Scientist: The site on YhaV, a toxin from Planktothrix, mixes greasy side chains with charged ones across helices, a strand and a loop. How does a nanobody cover the former while accommodating the latter?

The target: MNFLLCNGCKIYFHPAFLGYYNELVSRVKKLESKRNPDEFAKHPEVKLLKSLIRLITEIIPADPTATYFQLHGDLSNYKRVKKMGLEKRHRLFFKYNEDEKEIVILWLGFPRKQGDKKDCYTVFTKMVESGKFPDSFKELVEDSSIGNFEEF

The starting nanobody: QVQLQESGGGLVQAGGSLRLSCTASGRTFLLYTMGWFRQAPGKEREFVATVRAITDGTDYADSVKGRFTISRDNAKNTVYLQMNSLKPEDTAVYYCAASRRLVRRELSSFAYWGQGTQVTVSS

A model of the two together, with the target as the first chain:
Amino acid sequence: MNFLLCNGCKIYFHPAFLGYYNELVSRVKKLESKRNPDEFAKHPEVKLLKSLIRLITEIIPADPTATYFQLHGDLSNYKRVKKMGLEKRHRLFFKYNEDEKEIVILWLGFPRKQGDKKDCYTVFTKMVESGKFPDSFKELVEDSSIGNFEEF
Amino acid sequence: QVQLQESGGGLVQAGGSLRLSCTASGRTFLLYTMGWFRQAPGKEREFVATVRAITDGTDYADSVKGRFTISRDNAKNTVYLQMNSLKPEDTAVYYCAASRRLVRRELSSFAYWGQGTQVTVSS
């Protein structure tokens, strides 16, 4: 099984994240063909892609147990990134298995349209309750992959 | 696809400095990981430095860490290798390379290569 290795951590991507990520990359590629270098680099979606790659390959694997990733209550088995290059209402959710040094990137939560009243924690909680992410870390990894994360 | 052209090689005394440039044809190369490799006579081509696509994260071979700096200017589609404190063992043909992947060091991950520029460091 293929994984991304960063700072000793094996990194996998749940389809819920990969689906969005692949569409983001596709849109960035279109921007590259239509914009000059300065406009391209400043585009919000290019900045988002940059932030996601940095978070996944550098920031999260540097200290996956950092207290600022921790969630409490019903979501205490999960972690998320807020800020750190993400827009104010964006959250990158992940899970970490300390024994095996495995990280699964689960989902990027954000409001999909103006007027969306559900925050991403409410949506994520429903995903967890519906069984979208297996409770067993082994099964979660089996549902996950590296996809084409490293290719543009 | 992309075409790469190196420049800036030459003869320099040990302890001296050179700056290599590599210009890429085409649009922005922000989505390219750019790298420098080198090949000394009788040796295999080896990794020197990379600057990663998108994030601009850098990586260096242990033998050049602290002495060489890779950088890129996306407006000019150019990547640079600043080489300081040069030693005779840095003598090699230096190759610019590019990839559309988040790669680190492997030659096989780079699809595009320049023709190379000679760097000779005399003692």
């Amino acid at each position: 099984m293929n994984f991304l290795l960063c700072n000793g951590c094996k990194i996998y991507f749940h389809p819920a994240f990969l689906g969005y990520y692949n569409e983001l990359v596709s849109r960035v590629k279109k921007l590259e063909s239509k914009r000059n270098p300065d406009e391209f680099a400043k585009h919000p979606e290019v900045k988002l892609l940059k932030s996601l790659i940095r978070l996944i390959t550098e920031i999260i694997p540097a200290d996956p147990t950092a207290t600022y990733f921790q969630l409490h209550g019903d979501l205490s088995n999960y972690k998320r990134v807020k800020k750190m290059g993400l827009e104010k209402r964006h959250r990158l959710f992940f899970k970490y298995n300390e024994d095996e040094k495995e990280i699964v990137i689960l989902w990027l939560g954000f409001p999909r349209k103006q007027g969306d009243k559900k925050d991403c924690y409410t949506v994520f909680t429903k995903m967890v309750e519906s069984g979208k992410f297996p409770d067993s870390f082994k099964e979660l990894v089996e549902d996950s992959s590296i996809g084409n994360f490293e290719e543009f | 696809q992309v075409q790469l052209q190196e420049s800036g090689g030459g003869l320099v005394q040990a302890g001296g400095s050179l700056r290599l440039s590599c210009t890429a044809s085409g649009r922005t190369f922000l989505l390219y990981t750019m790298g420098w490799f080198r090949q000394a006579p009788g040796k295999e081509r080896e990794f020197v430095a990379t600057v990663r696509a998108i994030t601009d994260g850098t990586d260096y071979a242990d033998s050049v860490k602290g002495r060489f700096t890779i950088s890129r200017d996306n407006a000019k589609n150019t990547v640079y290798l600043q080489m300081n404190s040069l030693k005779p063992e840095d003598t090699a043909v230096y190759y610019c390379a590019a990839s559309r992947r988040l790669v680190r060091r492997e030659l096989s991950s780079f699809a595009y290569w320049g023709q190379g520029t000679q760097v000779t460091v005399s003692s």

Colleague: Mainly through its CDR loops, numbered here sequentially along the chain, not by an antibody scheme. All structures and binding effects we discuss come from computation, not measurement.

Scientist: In CDR3, Val103 has no steady contact with the target. Would adopting p.Val103Met improve the starting design?

Colleague: Yes, a predicted improvement, so it becomes the reference, our best design so far. Met103 lies against target Leu4, Thr57 and Glu150. Its longer, flexible side chain probably reaches surface that valine cannot, although some contacts elsewhere disappear.

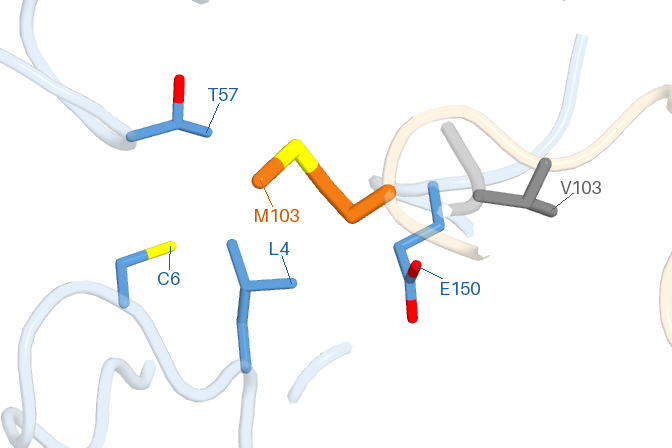
The p.Val103Met site with target Leu4, Cys6, Thr57 and Glu150; close-ups show old side chains gray, new ones orange and target residues blue. Here and below, any dashes link polar atoms that lie close in one sampled model; the description keeps to bonds found in a majority of the models.

Scientist: Arg27 in CDR1 grazes target Glu32 and Ser33; Thr55 in CDR2 contacts target Ile53 and hydrogen-bonds through its backbone to Arg54. Does p.Arg27Leu + p.Thr55Asp lose or gain affinity?

Colleague: It loses a great deal of predicted affinity. Leu27 makes no lasting contact, and Asp55 keeps only target Ile53. A carboxylate beside that hydrophobic residue may be costly, but either substitution could be responsible.

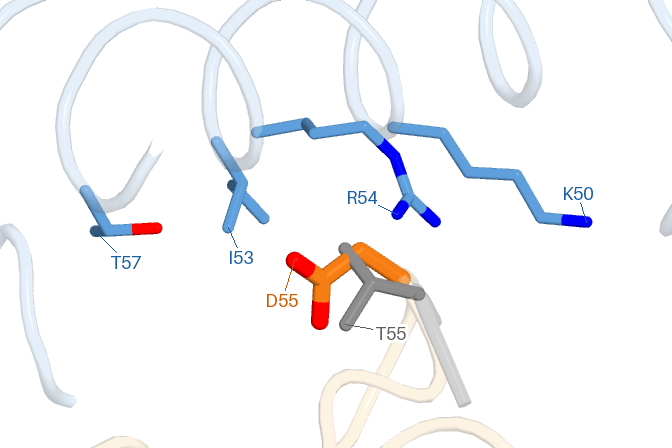
The p.Thr55Asp site with target Lys50, Ile53, Arg54 and Thr57.

Scientist: Arg100 in CDR3 hydrogen-bonds to the backbone of target Phe152, but sits near the like charge of Lys29. Good or bad for binding: p.Arg100Leu?

Colleague: Very bad, by prediction. The variant has no reliable placement on the target, so its contacts cannot be read. Arginine's polar end plausibly matters more than any repulsion.

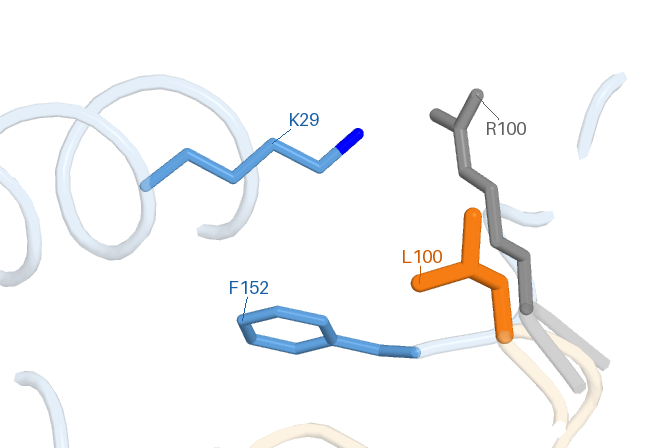
The p.Arg100Leu site with target Lys29 and Phe152.

Scientist: Our Met103 rests on target Leu4, Thr57 and Glu150. How does p.Met103Asn change affinity?

Colleague: It probably lowers it, the predictions say. Asn103 only brushes Glu150. Like valine, it seems too short to reach Leu4, and it is polar besides.

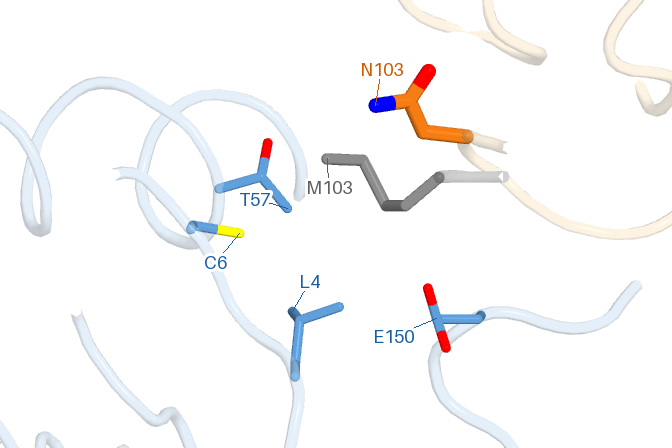
The p.Met103Asn site with target Leu4, Cys6, Thr57 and Glu150.

Scientist: Leu30 in CDR1 touches target Phe40, and Ala53 in CDR2 touches target Phe152. Is p.Leu30Tyr + p.Ala53Ile a poorer binder than the reference?

Colleague: No, it is a better predicted binder, and both substitutions carry forward. Tyr30 spreads over target Phe40, Ala41 and Val46, while our Leu31 gains Val28, Phe40 and Phe152. Our new Ile53 has no persistent contact. The ring's wider coverage is a plausible explanation, though this trial cannot separate the pair.

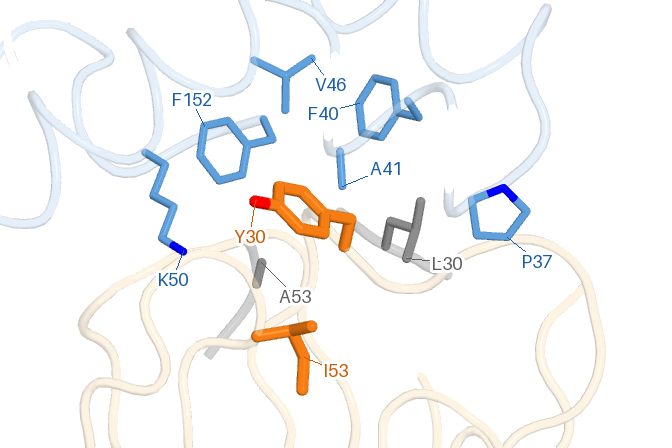
The p.Leu30Tyr + p.Ala53Ile sites with target Pro37, Phe40, Ala41, Val46, Lys50 and Phe152.

Scientist: In CDR2, Arg52 skims target Glu58, while Thr55 hydrogen-bonds to it and contacts target Ile53 and Arg54. Is binding gained or reduced with p.Arg52Leu + p.Thr55Val?

Colleague: Gained, as modelled, making this the reference. Val55 nestles against target Lys50, Ile53 and Arg54, and Leu52 lightly touches target Ile53 and Phe152. Lysine and arginine have greasy stems, so nonpolar contact may outweigh the lost hydrogen bond. Neither substitution earns the credit alone.

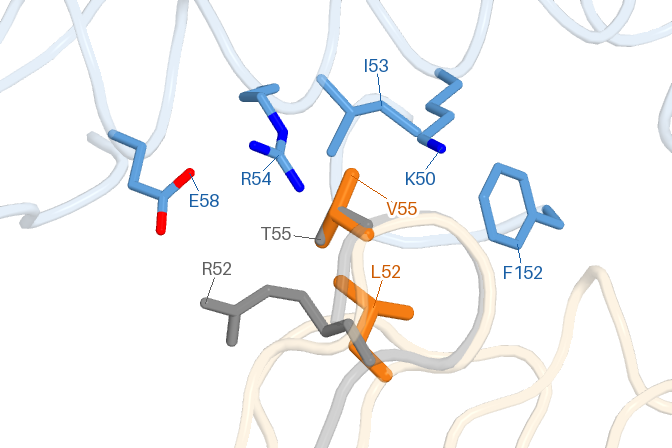
The p.Arg52Leu + p.Thr55Val sites with target Lys50, Ile53, Arg54, Glu58 and Phe152.

Scientist: Our Arg100 now has a salt bridge to target Glu32 and a backbone hydrogen bond with Phe152; our Arg101 leans on Glu151. Would switching to p.Arg100Asn + p.Arg101Tyr improve the design?

Colleague: No, a predicted setback. The nanobody shifts, Asn100 merely rests against Phe152, and Tyr101 finds no stable partner. Removing positive charges beside target glutamates is a likely cost.

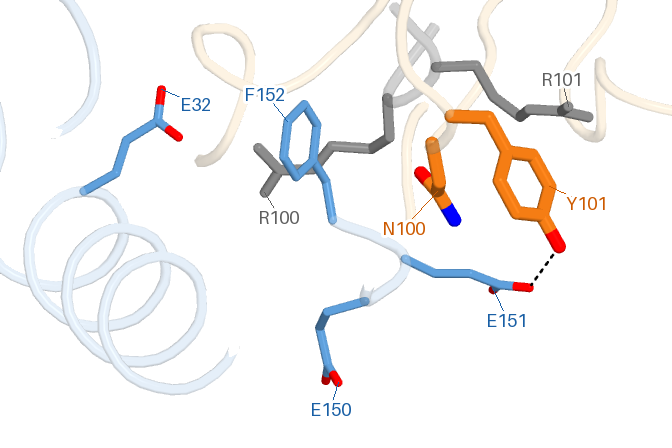
The p.Arg100Asn + p.Arg101Tyr sites with target Glu32, Glu150, Glu151 and Phe152.

Scientist: Leu31 in CDR1 sits among target Val28, Glu32, Phe40 and Phe152, and our Arg101 is against Glu151. Does p.Leu31Trp + p.Arg101Tyr lose or gain affinity?

Colleague: It loses heavily in the prediction. Trp31 adds target Leu49 and a hydrogen bond to Glu32, and Tyr101 meets Phe149 and Glu151. But the pose moves, our Tyr30 leaves Ala41 and Val46, and our Arg100 loses its salt bridge. Tryptophan may be too bulky, though Tyr101 could contribute.

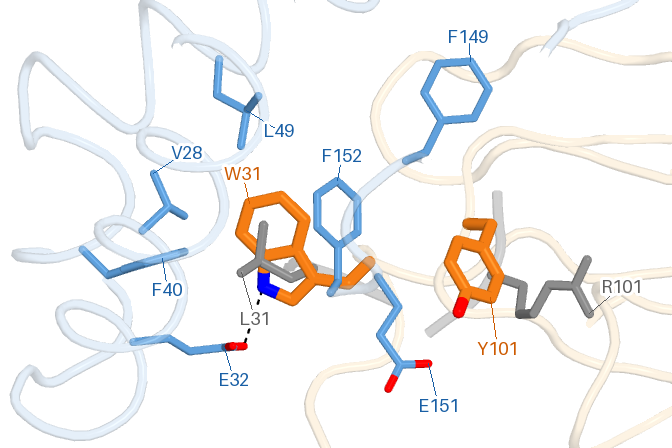
The p.Leu31Trp + p.Arg101Tyr sites with target Val28, Glu32, Phe40, Leu49, Phe149, Glu151 and Phe152.

Scientist: Our Tyr30 covers target Phe40, Ala41 and Val46, and Arg104 in CDR3 forms a salt bridge with target Glu150. Good or bad for binding: p.Tyr30Trp + p.Arg104Pro?

Colleague: Bad, as computed. Trp30 misses Val46, and Pro104 loses the salt bridge, although our Arg101 picks up Glu150. Either loss could matter, as could proline's restriction of the loop.

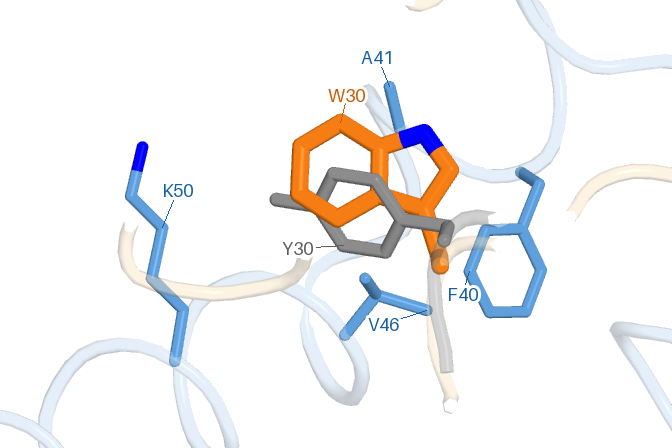
The p.Tyr30Trp site with target Phe40, Ala41, Val46 and Lys50.

Scientist: Our Leu52 just reaches target Ile53 and Phe152, while our Val55 contacts target Lys50, Ile53 and Arg54. How does p.Leu52Met + p.Val55Tyr change affinity?

Colleague: It is expected to lower it. Met52 holds no steady contact, while Tyr55 keeps valine's partners and adds a hydrogen bond to target Thr57. The contacts don't clearly explain the decline.

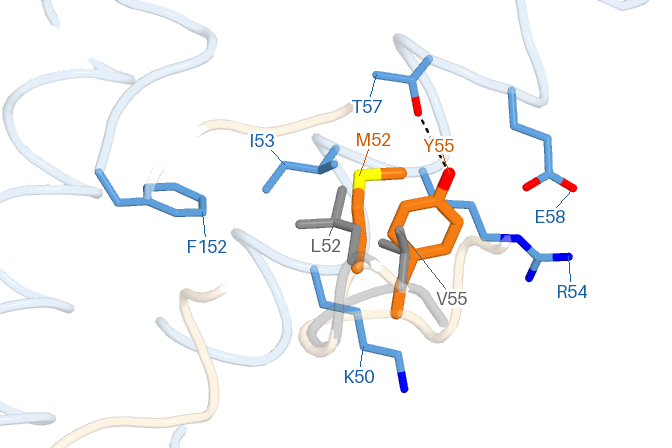
The p.Leu52Met + p.Val55Tyr sites with target Lys50, Ile53, Arg54, Thr57, Glu58 and Phe152.

Scientist: Back to our Leu31, between target Val28, Glu32, Phe40 and Phe152. Is p.Leu31Thr a poorer binder than the reference?

Colleague: Yes, a much poorer one, by prediction. Thr31 retains only Phe152, and our Arg100 loses its salt bridge. New backbone hydrogen bonds from CDR1 to target Glu32 don't compensate. A short, polar, beta-branched residue probably fits this largely hydrophobic spot poorly.

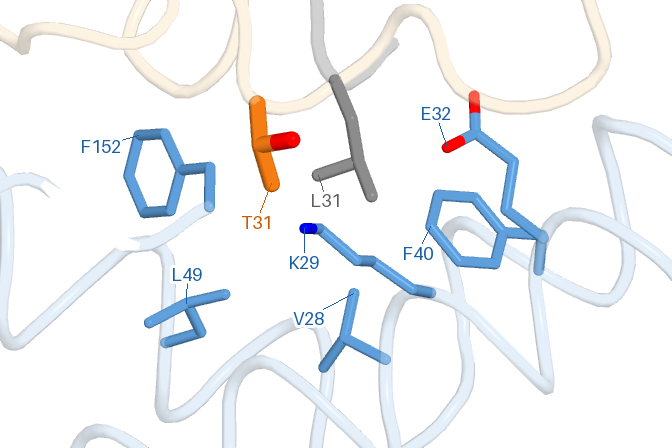
The p.Leu31Thr site with target Val28, Lys29, Glu32, Phe40, Leu49 and Phe152.

Scientist: Thr28 in CDR1 rests on target Pro37, and our Arg101 on Glu151. Is binding gained or reduced with p.Thr28Leu + p.Arg101His?

Colleague: Sharply reduced, as modelled. Leu28 leaves Pro37 and only grazes target Glu32, while His101 hydrogen-bonds to Glu151. The nanobody repositions, and our Leu31 loses Glu32 and Phe40. That disruption may be the cost, but I cannot assign it to either substitution.

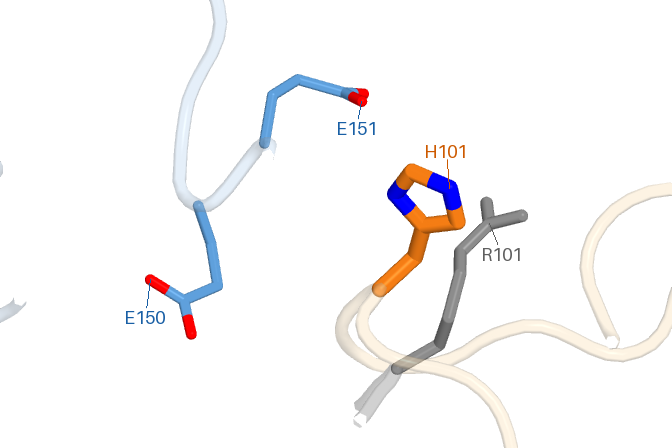
The p.Arg101His site with target Glu150 and Glu151.

Scientist: Our Tyr30 spans target Phe40, Ala41 and Val46. Would returning to leucine, with p.Tyr30Leu, improve on the reference?

Colleague: No, a computed setback. Leu30 keeps Phe40 and Ala41 but misses Val46, as tryptophan did. This isolates tyrosine's contribution and suggests that its particular reach matters more than sheer size.

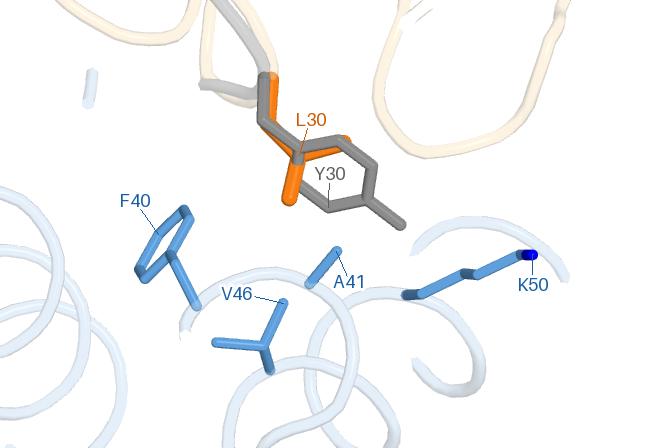
The p.Tyr30Leu site with target Phe40, Ala41, Val46 and Lys50.

Scientist: Leu102 in CDR3 contacts target Phe149, Glu150 and Phe152, pairing backbones with Glu150. Our Leu31 meets Val28, Glu32, Phe40 and Phe152. Does p.Leu31Ile + p.Leu102Phe lose or gain affinity?

Colleague: The predicted loss is large, and no trustworthy binding arrangement emerges. Both substitutions stay hydrophobic, so shape is the likely issue, at either position or both.

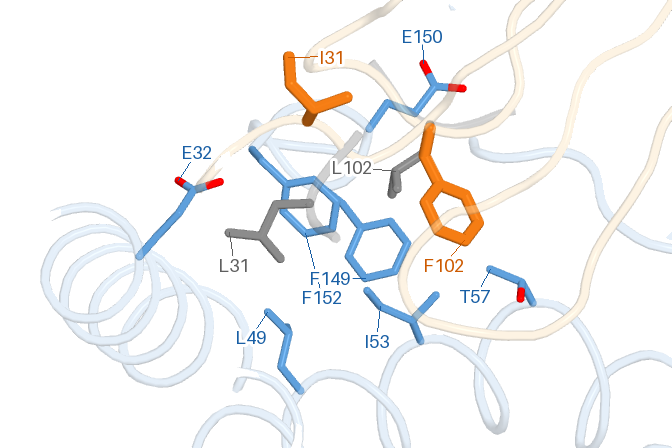
The p.Leu31Ile + p.Leu102Phe variant laid onto the reference's pose, with target Glu32, Leu49, Ile53, Thr57, Phe149, Glu150 and Phe152.

Scientist: Our Thr28 contacts target Pro37, and our Leu52 brushes target Ile53 and Phe152. Good or bad for binding: p.Thr28Tyr + p.Leu52Gln?

Colleague: Very bad, the prediction says. Tyr28 moves to target Lys29 and Glu32, and Gln52 hardly touches target Ile53. Our Leu31 loses Val28, Glu32 and Phe40. As with Leu28, a larger residue may displace CDR1, though neither appears without a second substitution.

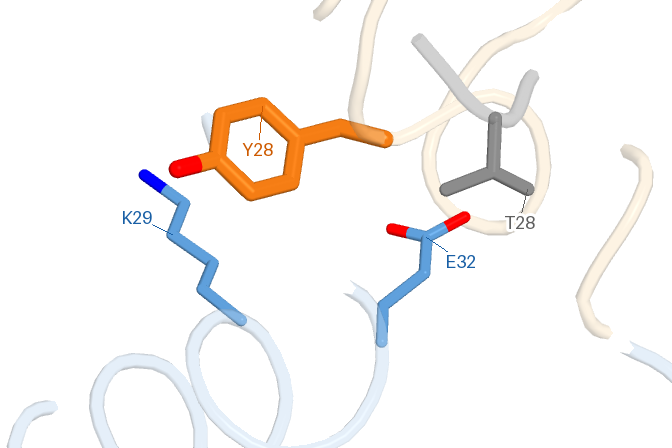
The p.Thr28Tyr site with target Lys29 and Glu32, the old binder laid onto the new pose.

Scientist: Our Leu31 still joins target Val28, Glu32, Phe40 and Phe152. How does p.Leu31Ile alone change affinity?

Colleague: It is predicted to lower it greatly, again leaving no dependable pose. Isoleucine is leucine's isomer but branches nearer the backbone, like threonine, so the fit seems shape-specific. This substitution could account for the earlier loss with Phe102, whose own effect remains unknown.

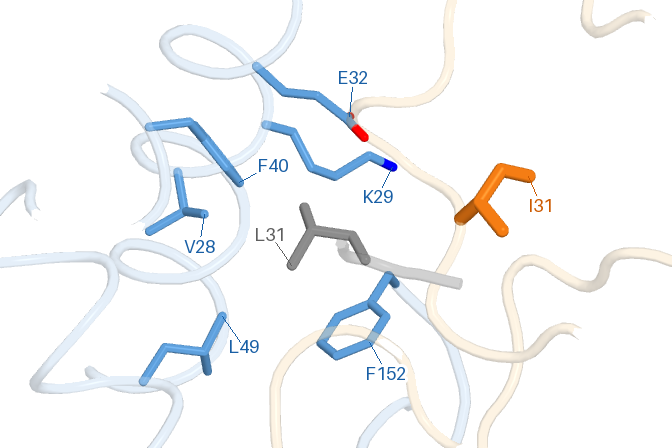
The p.Leu31Ile variant laid onto the reference's pose, with target Val28, Lys29, Glu32, Phe40, Leu49 and Phe152.

Scientist: Which design comes out best overall?

Colleague: The one carrying p.Leu30Tyr + p.Arg52Leu + p.Ala53Ile + p.Thr55Val + p.Val103Met. It is predicted to bind far better than the start, with a confidently modelled interface.

Its sequence: QVQLQESGGGLVQAGGSLRLSCTASGRTFYLYTMGWFRQAPGKEREFVATVLIIVDGTDYADSVKGRFTISRDNAKNTVYLQMNSLKPEDTAVYYCAASRRLMRRELSSFAYWGQGTQVTVSS

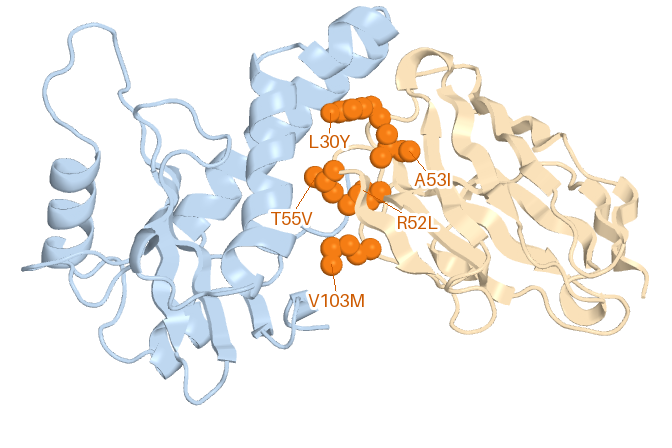
The whole final complex, with the target pale blue, the binder pale orange and side chains that differ from the start as orange spheres.

Scientist: So what does this target want from a binder?

Colleague: The predictions favor well-fitted hydrophobic side chains flanked by arginines. In CDR1, that means leucine at 31 against target Val28, Phe40 and Phe152, tyrosine at 30 reaching Val46, and probably a small residue like Thr28 on Pro37. In CDR2, Ile54 and Val55 cover the target helix around Lys50 and Ile53.

In CDR3, they favor Leu102 against target Phe149 and Phe152, and a long nonpolar residue like Met103 reaching Leu4. Backbone hydrogen bonds from our Arg100 and Leu102 secure that target loop. Our Arg27 and Arg100 pair with target Glu32, Arg104 pairs with Glu150, and Arg101 lies against Glu151.

They disfavor beta-branching at binder position 31, short residues at 103 and leucine at 100. More tentatively, from combined substitutions, avoid bulk at 28 or 31, aspartate or tyrosine at 55, and removing the other arginines that face glutamates. An added hydrogen bond is no reason to accept a substitution that unseats Leu31 or Tyr30.